# Tuning a nanobody against a Spo0E family phosphatase

Our target was an aspartyl-phosphate phosphatase of the Spo0E family, from Bacillaceae: MKEKASYEKQQVQLEKLREKMVSAALTHGIHHPIVLHYSKQVDAKHNLLMEMAKEQKVNSNLTDCQMV

Our starting binder was a nanobody of 121 residues: QVQLQESGGGLVQAGGSLRLSCAASRSISNILSLNWYRQPPGMQRELVATILDDDDTNYADSVKGRFTISRDRARNTVYLQMNSLKPEDTGVYYCNAMLDDEDSDDILDYWGQGTQVTVSS

Co-folded model of the target and the binder:
């Protein structure tokens, strides 16, 4: 339950970061340092979400292993 | 409205250690991340370490095992412990706080002024 709530919060934050990155690129150009900064934060958050999704799937399988 | 102040930089010989501090002017909540960046001479700013609100951490490959990010919530301070320093770690180190502002549905992005780290061979 806690991990699922944290996953959804991280998803919302990722979407906000992507919006900031796109807006910065439109305003300043894709080579501007602020766009690079947001890009790095998007990458870090995305990688975290990918790892959380793998853990969530594994934990669900262990909990409901008889239910396939 | 949040001010970040770095300290702890300086000149150190290769193999040495430094601890950087970043003090926030007030308590900060709803963080997305607290980060250390560095800018080597003549190069672009690069992400070094990240700590998330749940204390999960992430590091650039070049500093894994040598650098540790941490925070003290009571003191509103973020630290970067830098061990086994190399000349290529030379640069200006910047503290960054990214906050999730629920009221404005926006991300607030605060930067310190930076602290110089110089590692001599």
């Amino acid at each position: 339950m806690k991990e699922k709530a944290s996953y959804e919060k991280q998803q919302v934050q990722l979407e906000k970061l992507r919006e900031k990155m796109v807006s910065a690129a439109l305003t300043h150009g894709i080579h501007h340092p602020i766009v690079l900064h947001y890009s790095k934060q998007v990458d870090a958050k995305h990688n975290l979400l990918m790892e959380m999704a793998k853990e969530q799937k594994v934990n669900s399988n262990l909990t409901d292993c008889q239910m396939v | 409205q949040v001010q970040l102040q770095e300290s702890g930089g300086g000149l150190v010989q290769a193999g040495g250690s430094l601890r950087l501090s970043c003090a926030a002017s007030r308590s900060i909540s709803n963080i997305l991340s607290l980060n250390w960046y560095r800018q080597p001479p003549g190069m672009q700013r690069e992400l070094v370490a990240t700590i998330l609100d749940d204390d999960d951490t992430n590091y650039a490959d070049s500093v894994k095992g040598r650098f540790t990010i941490s925070r003290d919530r009571a003191r509103n301070t973020v630290y970067l412990q830098m061990n086994s320093l190399k000349p290529e770690d030379t640069g200006v180190y910047y503290c960054n706080a990214m906050l999730d502002d629920e009221d404005s549905d926006d991300i607030l992005d605060y930067w310190g002024q930076g602290t110089q780290v110089t590692v001599s061979s």

The site lay on the target's helices. One stretch offered Q13, L17 and the lysines K9, K16 and K20; another offered H37, Y38 and Q41, followed by K45 and L48. The nanobody met this surface with its three CDR loops and part of its framework. Numbering here is sequential along each chain and follows no antibody scheme.

All structures and outcomes were computed, not measured. Each mutant was built on the best design so far, which I call the reference, and compared with it.

## CDR1, CDR2 and the target's K16

In the S33→T mutant, the predicted interaction with the target was preserved. Serine at this CDR1 position hydrogen-bonded to the target's Q41, and threonine, which also carries a hydroxyl, did the same. The extra methyl group brought no evident benefit, so S33 stayed.

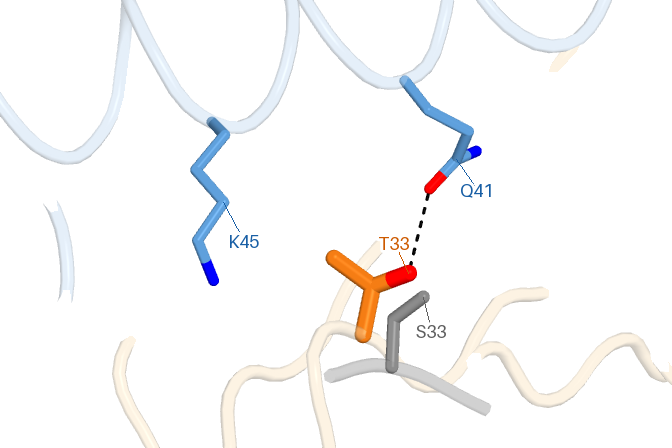
S33→T beside target Q41 and K45, with the old side chain gray, the new one orange and the target's residues blue. Dashes in these pictures mark polar contacts in a single prediction; some don't hold up in repeat predictions, and the text doesn't count them.

With D56→R, the nanobody likely ranked above the reference as a binder. The aspartate in CDR2 had only grazed target L48, whereas arginine rested against it, although binder D105 lost its salt bridge to target K16. Arginine's long chain probably suited the leucine, and its charge may have suited the target's nearby glutamates. This mutant became the reference.

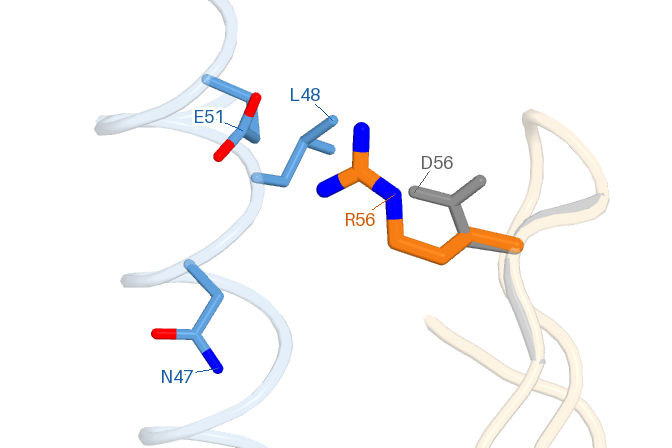
D56→R near target N47, L48 and E51, with the old binder laid onto the new pose.

L32→A/D105→Y gave what was likely a better binder than the reference. In CDR1, leucine had leaned on target Q13, L17 and K45; alanine kept the Q13 contact and made a backbone hydrogen bond to K45. In CDR3, tyrosine lay against target K16, which the aspartate had scarcely reached. A smaller residue may have let CDR1 settle, and a ring can cover a lysine's hydrocarbon stem, but we cannot divide the credit. Both substitutions were carried forward.

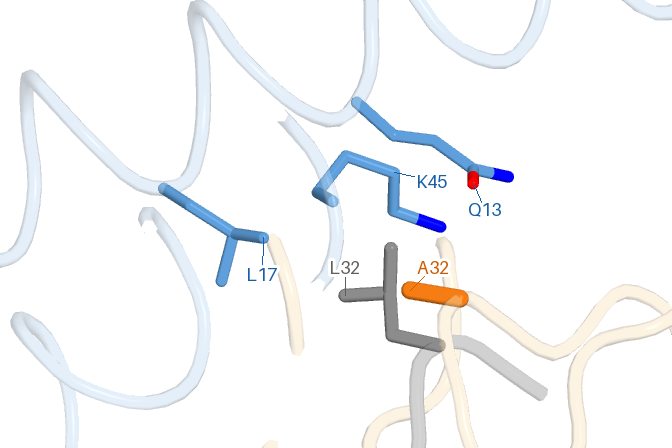
L32→A with target Q13, L17 and K45.

## CDR3 across the helices

Introducing N96→T/M98→N was predicted to lower binding sharply. The binder's M98 had nestled among target L17, H37, Y38 and Q41, and asparagine offered only a hydrogen bond to H37 in return. Position 96 remained in marginal contact, while binder D109 moved its hydrogen bond from target H37 to Y38. Lost packing was a plausible cause, though either substitution could have contributed. Neither was kept.

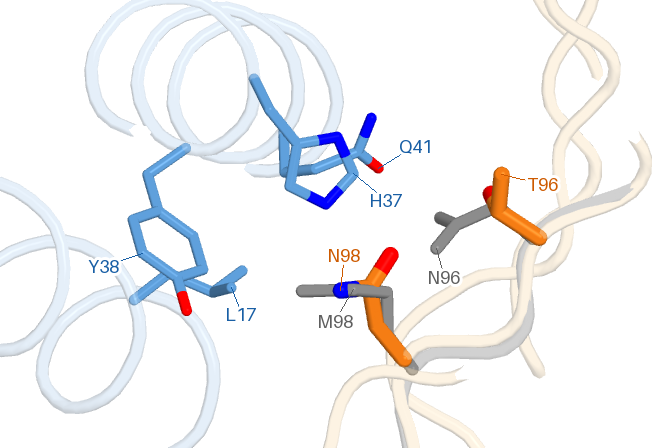
N96→T/M98→N with target L17, H37, Y38 and Q41.

For this binder, Y105→F was binding-neutral in the prediction. Phenylalanine covered target K16 as tyrosine had, and also reached V12. The hydroxyl therefore seemed dispensable, but removing it brought no advantage, and the reference kept Y105.

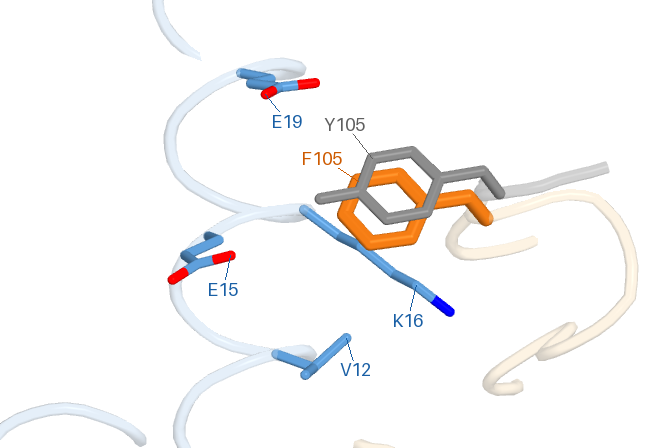
Y105→F with target V12, E15, K16 and E19.

In the D100→S mutant, the modelled interaction with the target was weakened. Aspartate had formed a salt bridge with target K16 while lying against Q13 and hydrogen-bonding to it. Serine, shorter and uncharged, merely brushed Q13, and the binder's Y105 also lost its contact with K16. The aspartate may thus have helped hold the lysine against that ring. D100 stayed.

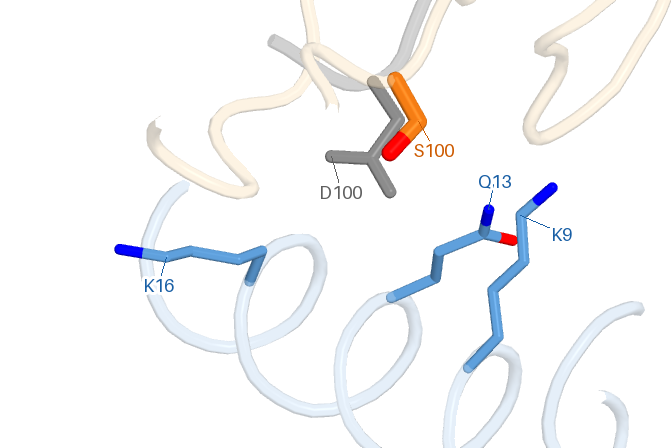
D100→S with target K9, Q13 and K16.

With D100→R, the nanobody likely ranked far below the reference as a binder, and it was set aside. The complex could not be modelled with confidence, so we had no new contacts to read. Presumably a long, positive side chain was unwelcome beside target K9 and K16, where aspartate had supplied the opposite charge.

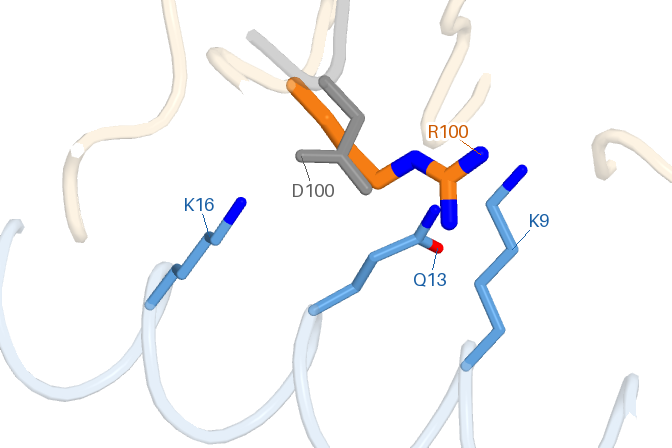
D100→R near target K9, Q13 and K16, with the mutant laid onto the earlier design's pose.

## CDR2 and the base of CDR3

L52→M/R56→T left the binder likely on par with the reference, but in a different pose. Previously, both CDR2 residues had touched target L48, and R56 had by then formed a salt bridge with target E55. Now methionine sat against target P33, I34 and H37, and threonine had no stable partner. Because the binder had moved, the tie said little about either substitution in the original pose. The reference stood.

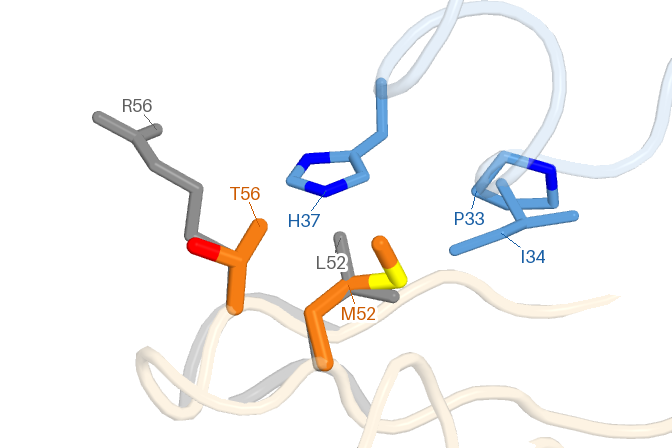
L52→M/R56→T with target P33, I34 and H37, the old binder laid onto the new pose.

Introducing N96→S was expected to lower binding to the target. Asparagine had only skimmed target H37 and Q41; serine still skimmed H37, and binder D109 gained packing against that histidine. These contacts did not explain the loss. Perhaps N96, which was retained, supported the shape of CDR3.

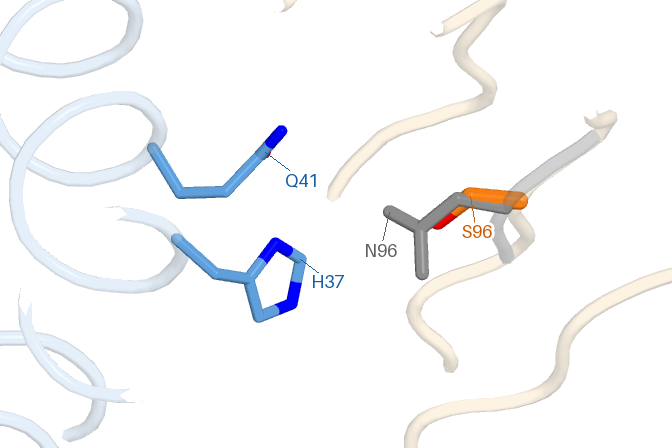
N96→S with target H37 and Q41.

For this binder, M98→T greatly hindered predicted binding. Threonine hydrogen-bonded to target Q41 but gave up methionine's packing against L17, H37, Y38 and Q41. Here position 98 changed alone, so the loss could be assigned to it. As with asparagine, a short polar side chain apparently could not replace a long, flexible, nonpolar one. M98 remained.

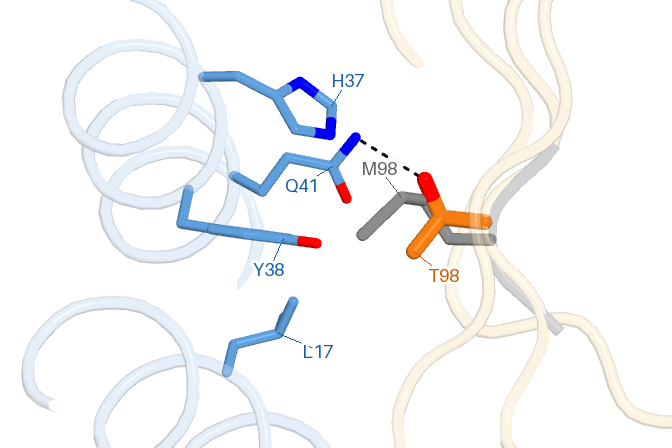
M98→T with target L17, H37, Y38 and Q41.

In the L52→R mutant, the computed interaction was severely weakened. Leucine had rested on target L48, whereas with arginine no reliable pose emerged. One reasonable inference is that a bulky, charged group fitted poorly on this hydrophobic patch, close to the target's positive K45. The substitution was dropped.

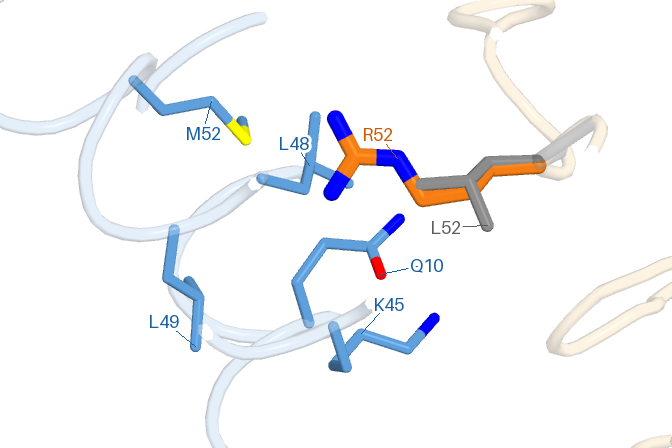
L52→R near target Q10, K45, L48, L49 and M52, with the mutant laid onto the earlier design's pose.

With L52→I, the nanobody likely ranked above the reference as a binder. Isoleucine kept the contact with target L48 and also reached Q10. It is about as large and hydrophobic as leucine but branches closer to the backbone, so the gain probably came from shape. This mutant became the new reference.

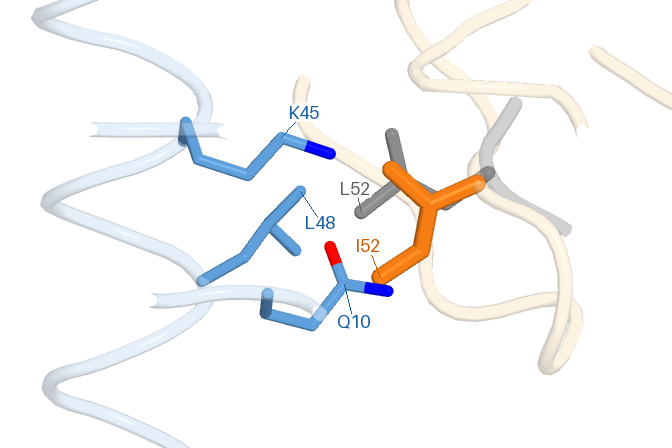
L52→I with target Q10, K45 and L48.

N96→F gave what was likely a far poorer binder than the reference. Phenylalanine pressed against target H37, which asparagine had hardly touched, but binder M98 lost its packing on that histidine and D109 lost its hydrogen bond to it. New contacts elsewhere, including a salt bridge from binder D53 to target K9, did not compensate. The ring may have crowded its neighbours, and since serine had also fared worse, asparagine seemed a particular fit. It stayed.

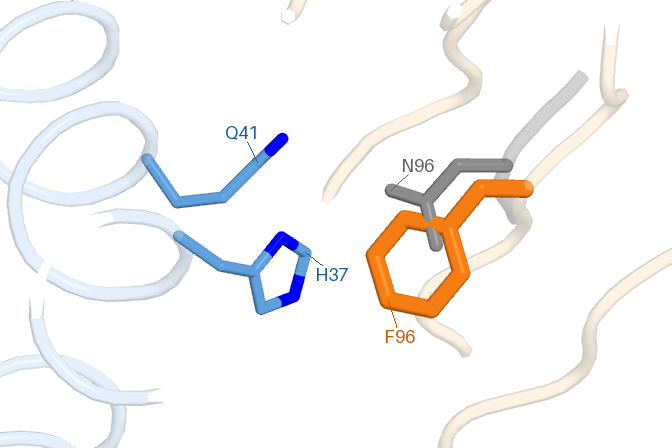
N96→F with target H37 and Q41.

## CDR1 and CDR2 along the target's K45 and L48

Introducing A32→D/T57→E was predicted to leave binding intact. Aspartate kept alanine's contact with target Q13 and its backbone hydrogen bond to K45, adding a salt bridge to K45 and packing against L17. Position 57 only grazed target L48, before and after. Elsewhere, target K9 exchanged binder E102 for D53 as its salt-bridge partner. Gains and losses may have balanced, and neither substitution was adopted.

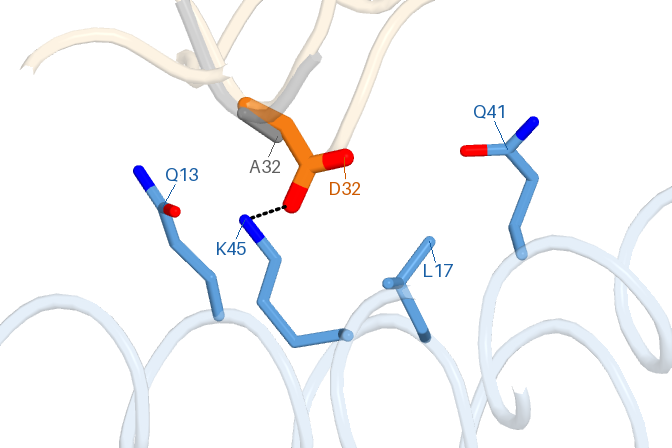
A32→D with target Q13, L17, Q41 and K45.

For this binder, T57→E/N58→A was computed to be binding-neutral. N58 had lain against target L48 and T57 had brushed it, while neither replacement held a lasting contact. Binder I52 picked up contacts with target A44 and K45, possibly offsetting these losses and others at binder A32 and E102. The reference was unchanged.

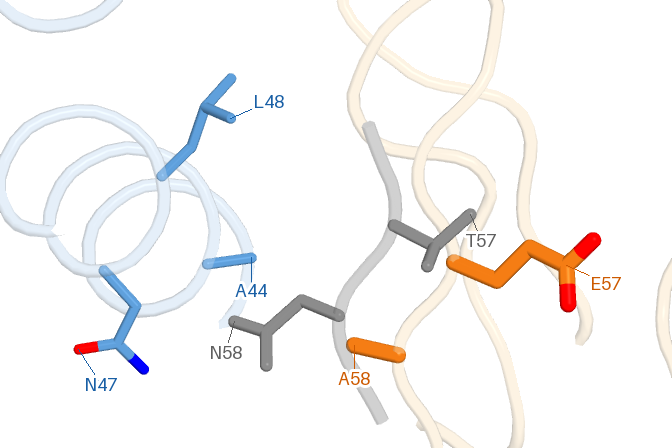
T57→E/N58→A with target A44, N47 and L48.

In the A32→D mutant, the predicted interaction was preserved. On its own, aspartate again kept the contact with target Q13 and the backbone hydrogen bond to K45, and added a salt bridge to that lysine. Again target K9 switched from binder E102 to D53, and binder I107 lost its packing on target Q13. A salt bridge can cost about as much in lost hydration as it returns, which might explain the tie. A32 stayed.

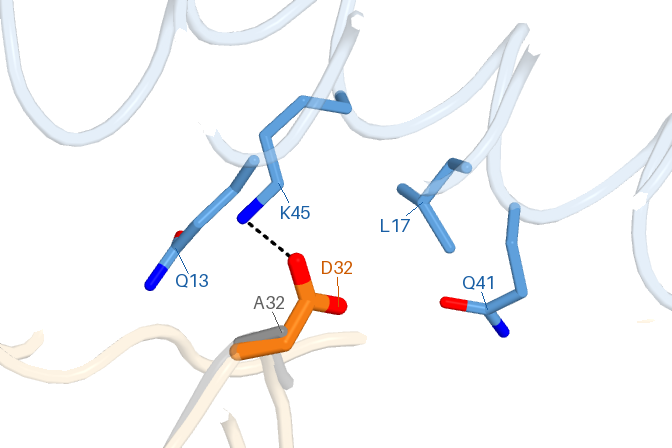
A32→D alone, with target Q13, L17, Q41 and K45.

## The whole interface

The best design carried L32→A/L52→I/D56→R/D105→Y. It was predicted to be a far better binder than the start, with moderate confidence in the modelled interface.

Its sequence was: QVQLQESGGGLVQAGGSLRLSCAASRSISNIASLNWYRQPPGMQRELVATIIDDDRTNYADSVKGRFTISRDRARNTVYLQMNSLKPEDTGVYYCNAMLDDEDSYDILDYWGQGTQVTVSS

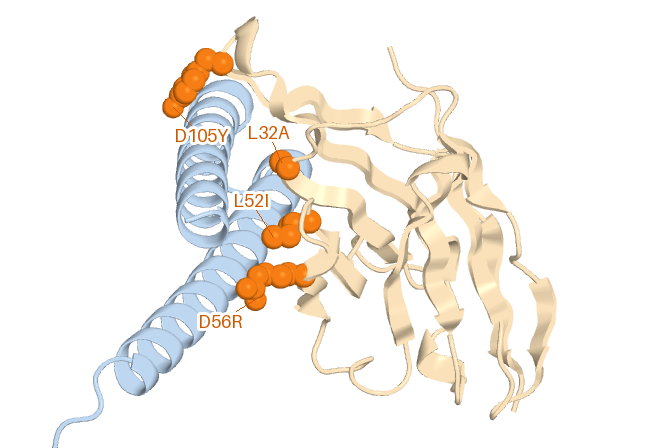
The final complex, with the target pale blue, the binder pale orange and the side chains that differ from the start as orange spheres.

So what did this target want from a binder? In CDR3, the predictions favored a long nonpolar methionine at 98, reaching target L17, H37, Y38 and Q41, and an aspartate at 100, facing target Q13 and K16. They also favored asparagine at 96, despite its slight contact. Around these, binder S33, N35, Y37 and D109 supplied hydrogen bonds to the target's H37 and Q41 patch, though of that group only S33 was varied.

In CDR2, they favored a branched hydrophobic isoleucine at 52, against target L48, and an arginine at 56, which finished against target M52 and E55. Alanine at 32 and tyrosine at 105 helped as a pair; aspartate served equally well at 32, as did phenylalanine at 105. Binder positions 57 and 58 tolerated the changes tried.

The predictions argued against short polar residues at 98, serine or a bulky ring at 96, removing the negative charge at 100, and arginine at 52 or 100. An added hydrogen bond or salt bridge was no guarantee of better predicted binding, least of all when it came at the cost of packing around the target's H37.